# Nanobody design against citrate lyase acyl carrier protein

The target is citrate lyase acyl carrier protein from Sporomusaceae, possibly a single domain of it: MVLQTTAQAGTLESSDVMITVSPLPAGSGVEMELTSVVMKQYGEQIRSLMLEMLQEAQLTDVKLLVNDRGALECTLRARLTTALRRSCDEA

The starting nanobody, numbered sequentially like the target: QVQLQESGGGLVQAGGSLRLSCAASGSSETILIMGWYRQAPGKQREFVAISGIKRNNYAGSVKGRFTISRDNAKNTVYLQMNSLEPEDTAVYYCNVITTRSNYWGQGTQVTVSA

Modelled complex:
């Protein structure tokens, strides 16, 4: 998969997550900024899940901004999947 | 904070092998991903290999020749480089992603002579 542009999915409402994905120049590696209302309890798990999904998509030069408002794992997965698809579709 | 130390670079003839090491130290952070990038003179830095959370990934140009492995007890990632070619000449950088941040090593030079 090849990212074309910055794209976003989700909302900042309760139990949701806003995820912004941006392509980075070749060789930049993965960059992530995570903010979460449950950072102490679940911040490491959220970061790990986001990194796992990027690795499964074979993305190596990408920036994520993740602003979590208590999303379930299924919501986190759905929003990242949508943001990645939108980034690939040049939306 | 995490400090990274690469080692194992050097000069080798084409067809030879080298093993790179990158040790992460000084951290209470959980290490999630360790990997290698490289930068040849005049080129952009490029991905080489990642020892990820569940699987390893390789750039197409090194697949079958390079093997990444990790020793979690030592927080060390290794890159076994076989069948080296002159186009593999580059500075190889360790990249480590933890539960808190993203770290880069200072690099180790690999030179492959014809």
């Amino acid at each position: 998969m090849v990212l074309q542009t910055t794209a976003q999915a989700g909302t900042l409402e309760s139990s949701d997550v806003m995820i912004t994905v941006s392509p980075l120049p070749a060789g930049s590696g993965v960059e992530m900024e995570l903010t979460s209302v449950v950072m102490k309890q679940y911040g490491e798990q959220i970061r790990s899940l986001m990194l796992e999904m990027l690795q499964e998509a074979q993305l190596t030069d990408v920036k994520l901004l993740v602003n979590d408002r208590g999303a379930l794992e299924c919501t986190l997965r759905a929003r990242l999947t949508t943001a990645l698809r939108r980034s690939c579709d040049e939306a | 904070q995490v400090q990274l130390q690469e080692s194992g670079g050097g000069l080798v003839q084409a067809g030879g092998s080298l093993r790179l090491s990158c040790a992460a130290s000084g951290s209470s952070e959980t290490i999630l991903i360790m990997g290698w990038y490289r930068q040849a003179p005049g080129k952009q830095r490029e991905f080489v290999a990642i020892s990820g959370i569940k699987r390893n990934n390789y750039a197409g140009s090194v697949k079958g020749r390079f093997t990444i492995s990790r020793d979690n007890a030592k927080n060390t990632v290794y890159l076994q480089m076989n069948s080296l070619e002159p186009e593999d000449t580059a500075v190889y950088y360790c990249n480590v992603i933890t539960t808190r941040s993203n770290y880069w090593g200072q690099g180790t030079q690999v030179t492959v002579s014809a």

All structures here are computed, and the effect of each replacement is inferred from the modelled interface rather than measured.

## Step 1: Leu32 to Tyr

Changing Leu32 to Tyr in CDR1 is predicted to impair binding. The leucine rests against Ser48 and Leu51 on a target helix, while the tyrosine variant cannot be placed reliably. A large, polar-tipped ring may fit poorly where a compact hydrocarbon side chain sits.

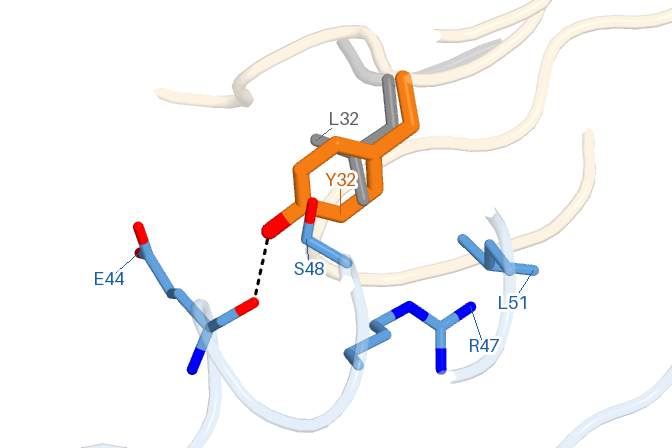
Leu32 to Tyr near target Glu44, Arg47, Ser48 and Leu51, with the old side chain gray, the new one orange and target residues blue. These views use one predicted model apiece and draw its polar contacts as dashes; the text counts only contacts that most of the models share.

## Step 2: Asn56 to Tyr

Replacing Asn56 with Tyr in CDR2 leaves predicted binding about the same. Both side chains only graze the target's Gln55, so the ring apparently finds no useful new surface. The starting design remains the running best.

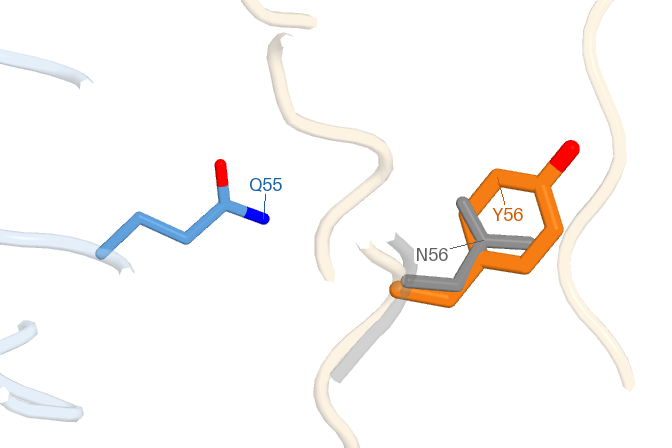
Asn56 to Tyr beside target Gln55.

## Step 3: Asn102 to Tyr

With Asn102 changed to Tyr in CDR3, binding is predicted to suffer. The asparagine hydrogen-bonds to the backbone of Val30 in a target strand, and the variant has no dependable modelled position. Losing that short amide is a plausible cause.

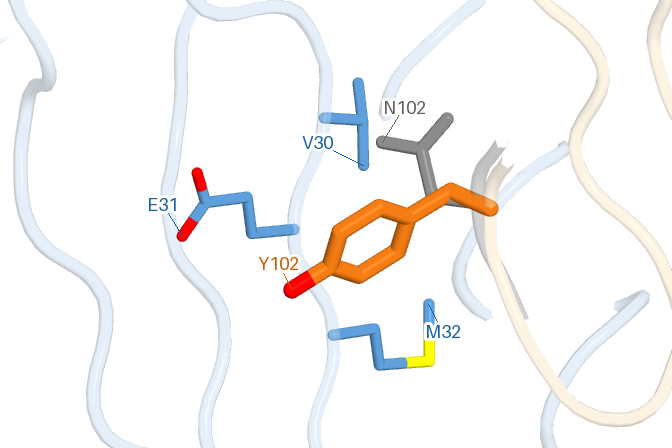
Asn102 to Tyr near target Val30, Glu31 and Met32.

## Step 4: Ile33 to Phe and Gly52 to Arg

Together, Ile33 to Phe in CDR1 and Gly52 to Arg in CDR2 are predicted to impair binding. The original residues lightly brush the target's Leu51 and Gln55, respectively, and the variant's placement is uncertain. Both replacements add bulk near the helix, so either could crowd it.

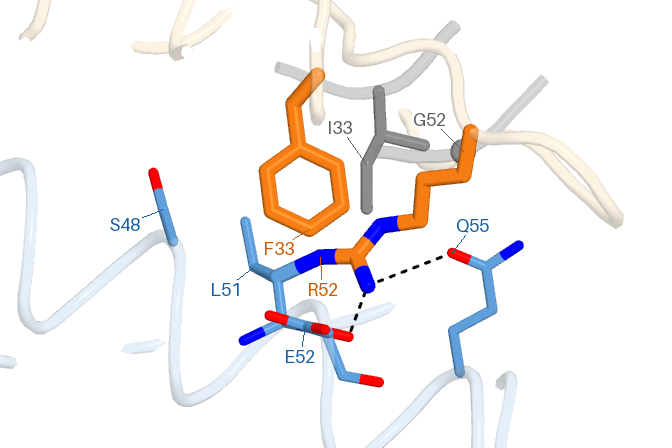
Ile33 to Phe and Gly52 to Arg near target Ser48, Leu51, Glu52 and Gln55.

## Step 5: Arg100 to Asp and Asn102 to Tyr

Pairing Arg100 to Asp with Asn102 to Tyr in CDR3 has little effect on predicted binding, and neither is kept. Arg100 skims the target's Arg47, whereas Asp100 makes no consistent contact. Tyr102 trades the hydrogen bond to target Val30 for packing against Glu31. Elsewhere, binder Arg55 reaches target Glu56, Leu32 leaves target Ser48, and Ile53 loses its backbone hydrogen bond to target Gln55.

Since Tyr102 alone fares worse, Asp100 appears to compensate, perhaps by removing a positive charge near the target's Arg47.

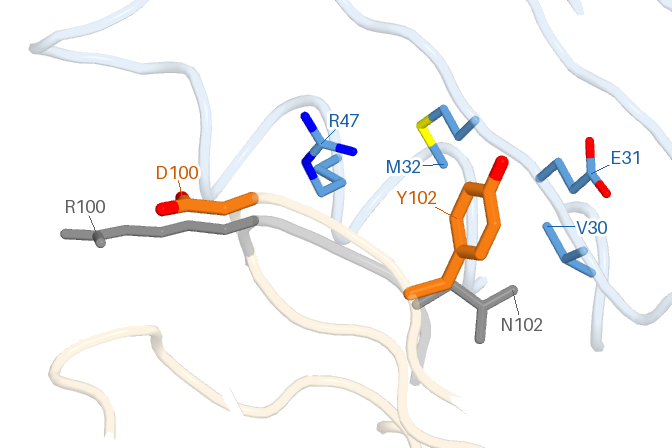
Arg100 to Asp and Asn102 to Tyr near target Val30, Glu31, Met32 and Arg47.

## Step 6: Lys54 to Tyr and Thr99 to Glu

Binding is predicted to weaken when Lys54 to Tyr in CDR2 accompanies Thr99 to Glu in CDR3. Lys54 forms a salt bridge with the target's Glu52, while Thr99 lies against target Glu44 and hydrogen-bonds to Arg47 through its backbone. The variant yields no trustworthy complex. Losing the salt bridge or putting an acid beside Glu44 could each be responsible.

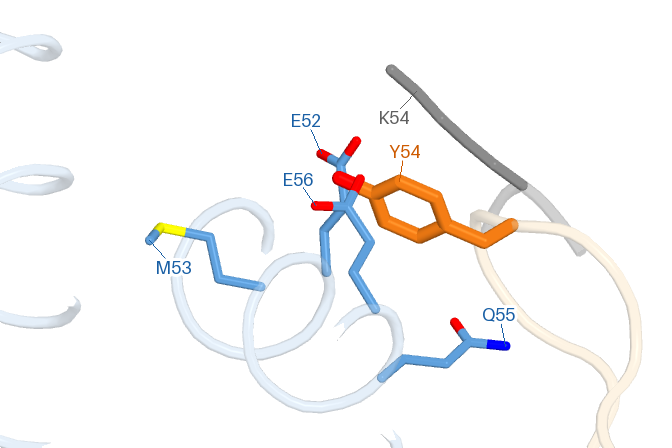
Lys54 to Tyr, laid onto the earlier design's pose, near target Glu52, Met53, Gln55 and Glu56.

## Step 7: Asn102 to Leu

Asn102 to Leu is predicted to impair binding. Leucine is close to asparagine in size and shape, but its side chain cannot hydrogen-bond to the backbone of target Val30. With no reliable complex to inspect, the missing polar group is a likelier explanation than bulk.

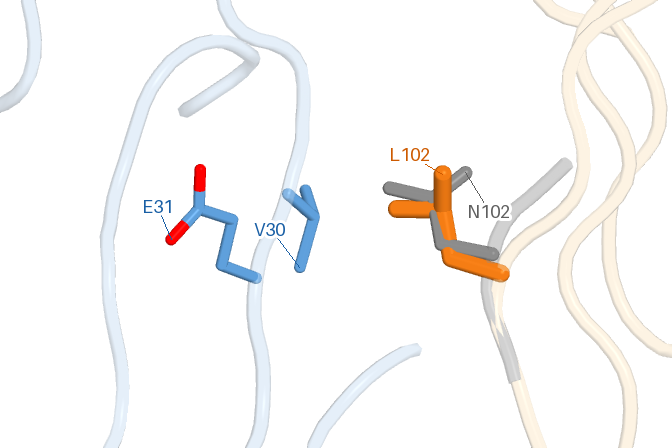
Asn102 to Leu near target Val30 and Glu31.

## Step 8: Lys54 to Asp

Swapping Lys54 for Asp lowers predicted binding. The lysine's salt bridge partner, target Glu52, would now face another negative charge. The variant cannot be positioned with confidence, which is consistent with attraction giving way to repulsion.

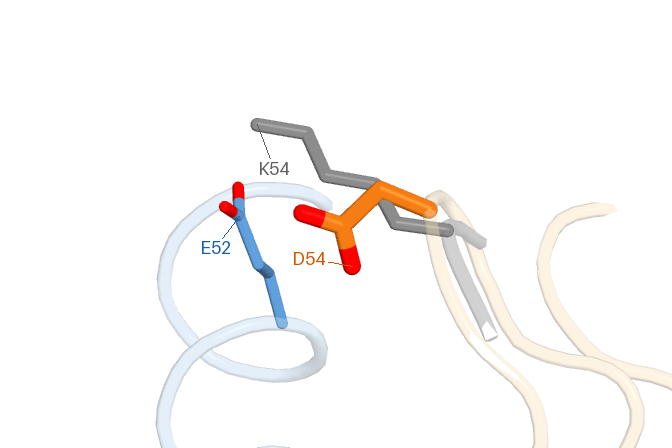
Lys54 to Asp beside target Glu52.

## Step 9: Gly52 to Asn and Asn102 to Ile

The combination of Gly52 to Asn and Asn102 to Ile is predicted to impair binding. It adds a side chain where glycine just reaches the target's Gln55, and removes the amide that bonds to target Val30. No convincing arrangement emerges, and the two effects cannot be separated.

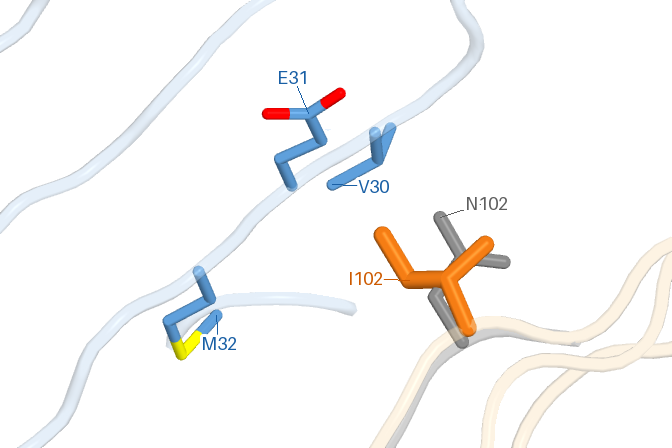
Asn102 to Ile, laid onto the earlier design's pose, near target Val30, Glu31 and Met32.

## Step 10: Thr98 to Tyr

Predicted binding declines with Thr98 to Tyr in CDR3. The threonine has only marginal contact with the target's Arg47, and the variant's placement is unresolved. The contacts do not explain this result, though a large ring might disturb the loop's shape.

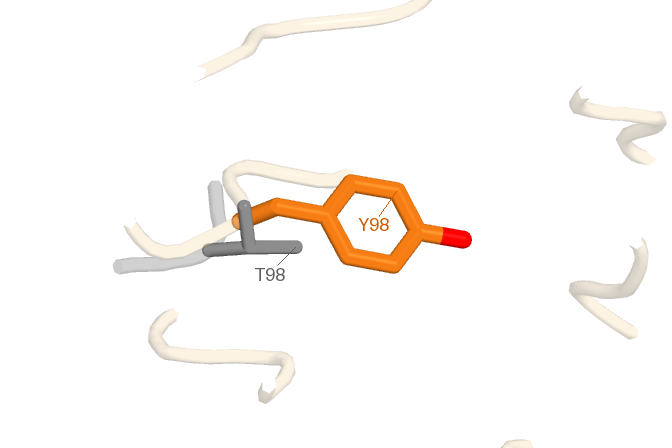
Thr98 to Tyr, with no target residue close enough to be drawn.

## Step 11: Lys54 to Gln

Lys54 to Gln is also predicted to impair binding. Glutamine is polar and fairly long, but it cannot form a salt bridge with target Glu52, and the modelled complex becomes unreliable. Because a neutral replacement fares poorly as well as an acidic one, the positive charge itself seems useful.

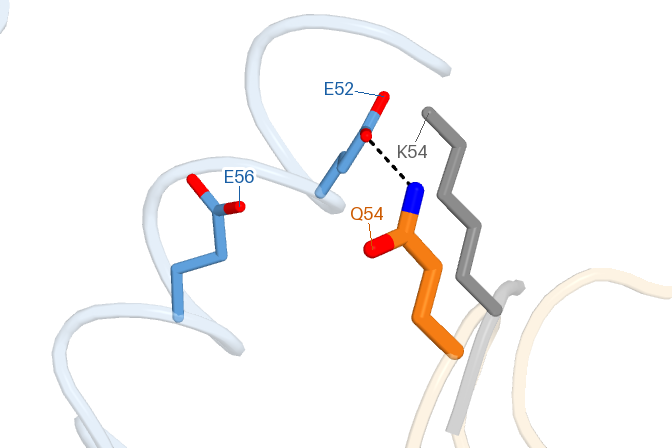
Lys54 to Gln near target Glu52 and Glu56.

## Step 12: Thr99 to Ser

Changing Thr99 to Ser is predicted to improve binding, and this variant becomes the running best. Serine stays against the target's Glu44, although the backbone hydrogen bond to Arg47 drops out. Binder Thr30 now meets Glu44 too, and binder Arg55 settles against target Gln55. Meanwhile, Leu32 loses target Ser48 and Ile53 loses its backbone bond to Gln55.

Removing a methyl group may let the loops sit a little differently on the helix, with gains that outweigh the losses.

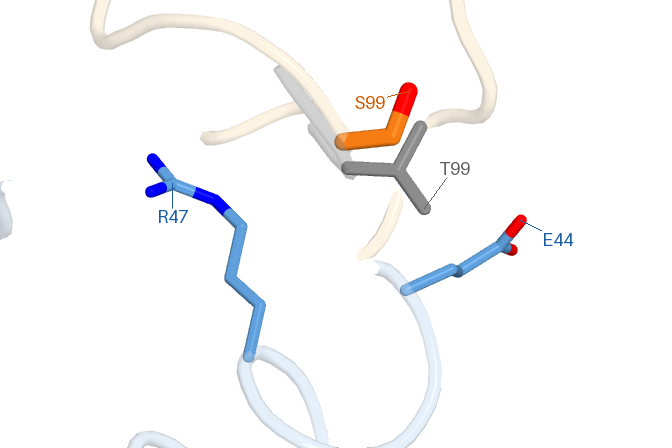
Thr99 to Ser near target Glu44 and Arg47.

## Step 13: Leu32 to Tyr

On the Ser99 background, Leu32 to Tyr is again predicted to impair binding. Here the leucine nestles against the target's Arg47 and Leu51, and tyrosine once more leaves the complex poorly defined. Seeing this in both backgrounds supports the idea that the spot suits a smaller aliphatic side chain.

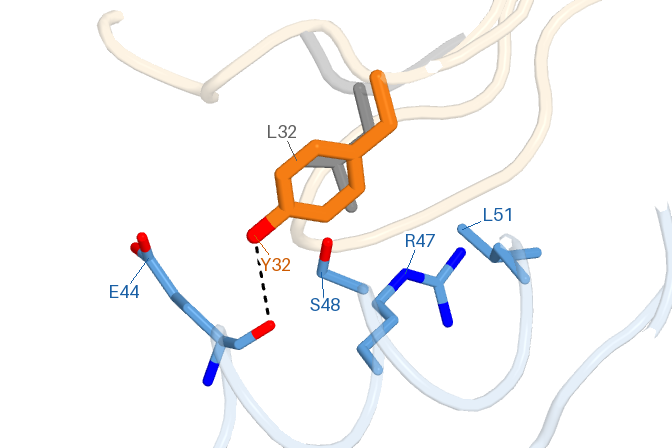
Leu32 to Tyr near target Glu44, Arg47, Ser48 and Leu51.

## Step 14: Ile97 to Val

Shortening Ile97 to Val in CDR3 weakens predicted binding. Isoleucine makes a hydrophobic contact with the target's Leu51, and the valine variant has no well-supported position. Valine is only one carbon smaller, but that reach may be needed to cover Leu51.

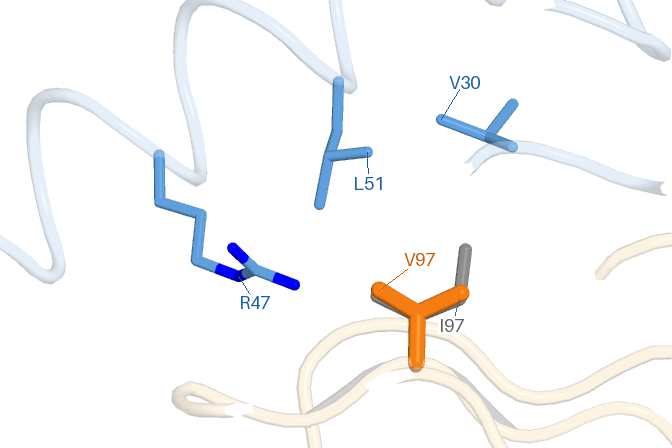
Ile97 to Val near target Val30, Arg47 and Leu51.

## Step 15: Thr98 to Ser and Arg100 to Glu

Made together, Thr98 to Ser and Arg100 to Glu are predicted to improve binding, and both join Ser99 in the running best. Thr98 has a backbone hydrogen bond to the target's Arg47 in the preceding design, whereas Ser98 only grazes it. Position 100 brushes Arg47 both before and after.

No new contact explains the gain, and neither replacement is tested alone. An acid near Arg47 may be electrostatically favorable even without a salt bridge, which would agree with step 5.

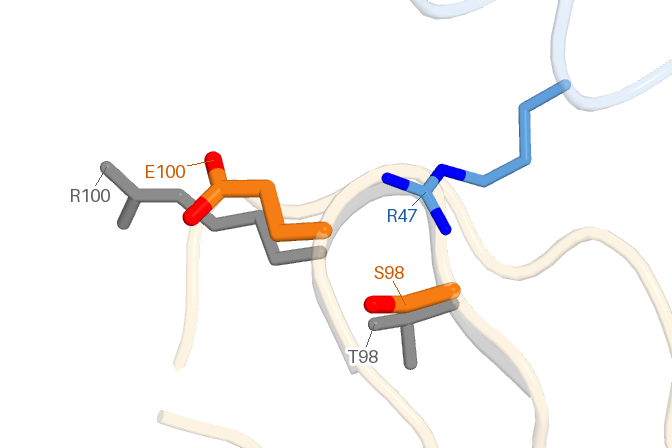
Thr98 to Ser and Arg100 to Glu near target Arg47.

## Step 16: Asn56 to Val and Ser99 to Tyr

Combining Asn56 to Val with Ser99 to Tyr is predicted to impair binding severely. Asn56 hardly reaches the target's Gln55, while Ser99 lies against target Glu44 and, in the running best, has its backbone bonded to Arg47. The variant gives no credible complex. Crowding at position 99 would fit the gain with serine, although Val56 may also contribute.

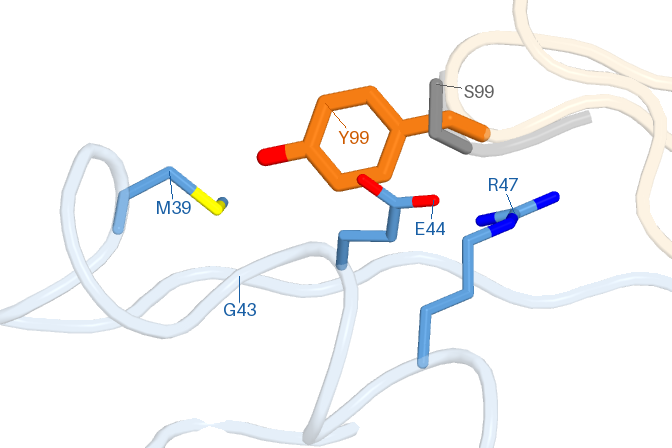
Ser99 to Tyr near target Met39, Gly43, Glu44 and Arg47.

## Step 17: Ile50 to Arg

Predicted binding improves with Ile50 to Arg in CDR2, which is carried into the running best. Isoleucine scarcely reaches the target's Gln55. Arginine lies along it and hydrogen-bonds to the backbone of Leu59 in the target loop beyond the helix. Its length and polar tip seem to suit this site, enough to offset binder Asn57 losing its bond to the Gln55 backbone.

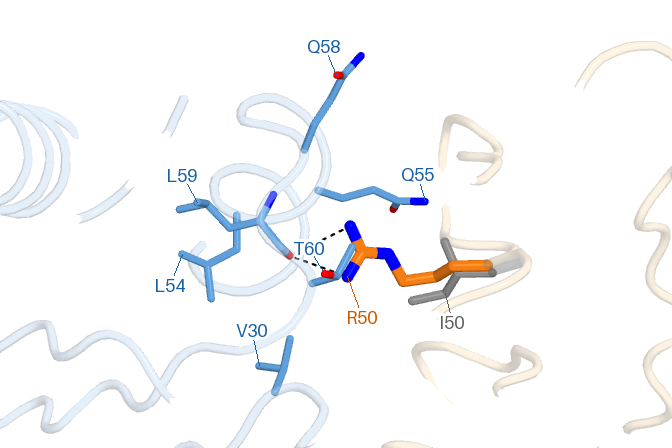
Ile50 to Arg near target Val30, Leu54, Gln55, Gln58, Leu59 and Thr60.

## Step 18: Ile53 to Ser

Replacing Ile53 with Ser in CDR2 is predicted to improve binding, giving a new running best. The isoleucine leans on the target's Ser48, while serine only brushes Glu52 and Gln55. However, binder Arg50 gains contact with target Thr60, and Asn57 recovers its bond to the backbone of target Gln55. Taking hydrophobic bulk away from this polar patch may let the rest of CDR2 seat better.

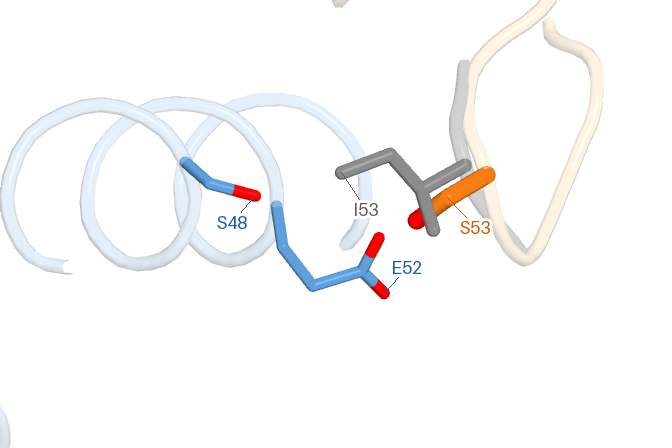
Ile53 to Ser near target Ser48 and Glu52.

## Step 19: Asn57 to Pro

Asn57 to Pro in CDR2 is predicted to impair binding sharply. Asparagine hydrogen-bonds to both the backbone and side chain of the target's Gln55, whereas proline merely rests against it. Other binder contacts go too: Leu32 with target Ser48, Ile33 with Gln55, and Arg50 with Thr60. Proline has no polar side chain and restricts the backbone, so it probably disturbs neighboring contacts as well as its own.

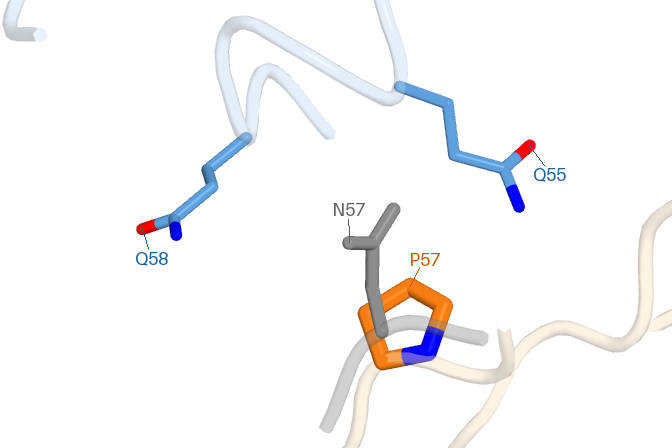
Asn57 to Pro near target Gln55 and Gln58.

## The resulting design and the target's preferences

The best design overall comes from step 18 and carries Ile50 to Arg, Ile53 to Ser, Thr98 to Ser, Thr99 to Ser and Arg100 to Glu. Its interface is modelled with confidence, and it is predicted to bind far better than the start.

Its sequence is: QVQLQESGGGLVQAGGSLRLSCAASGSSETILIMGWYRQAPGKQREFVARSGSKRNNYAGSVKGRFTISRDNAKNTVYLQMNSLEPEDTAVYYCNVISSESNYWGQGTQVTVSA

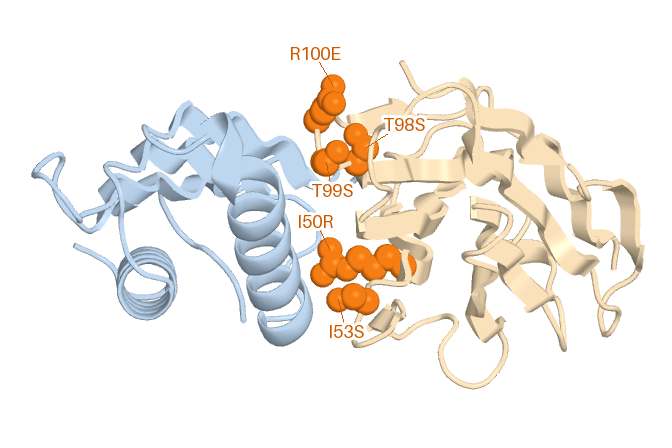
The whole final complex, with the target pale blue, the binder pale orange and side chains that differ from the start as orange spheres.

The predictions favor aliphatic side chains around the target's Leu51, supplied by binder Leu32, Ile33 and Ile97. Tyrosine at 32 and the shorter valine at 97 are both disfavored.

Around the target's Gln55 and the following loop, they favor hydrogen-bonding side chains: a long arginine at binder position 50 and asparagine at 57, with a small serine at 53. Near target Glu52 they favor positive charge. Binder Lys54 still touches it in the final model, although Arg55 now supplies the salt bridge.

By the target's Glu44 and Arg47, the favored CDR3 has serine at 99, along with Ser98 and Glu100, which are supported as a pair. Binder Thr30 hydrogen-bonds to Glu44, and Asn102 to the backbone of target Val30. Framework residues Tyr37, Arg45 and Phe47 contact the target's loops at Gly27, Gly29 and Thr60, but no replacement tests them.

The predictions argue against proline at binder position 57, a neutral or acidic residue at 54, tyrosine at 98 and leucine at 102. Tyrosine at 102 breaks even only alongside Asp100. Larger side chains at 33, 52 and 99 also deserve caution, though they appear only in paired replacements.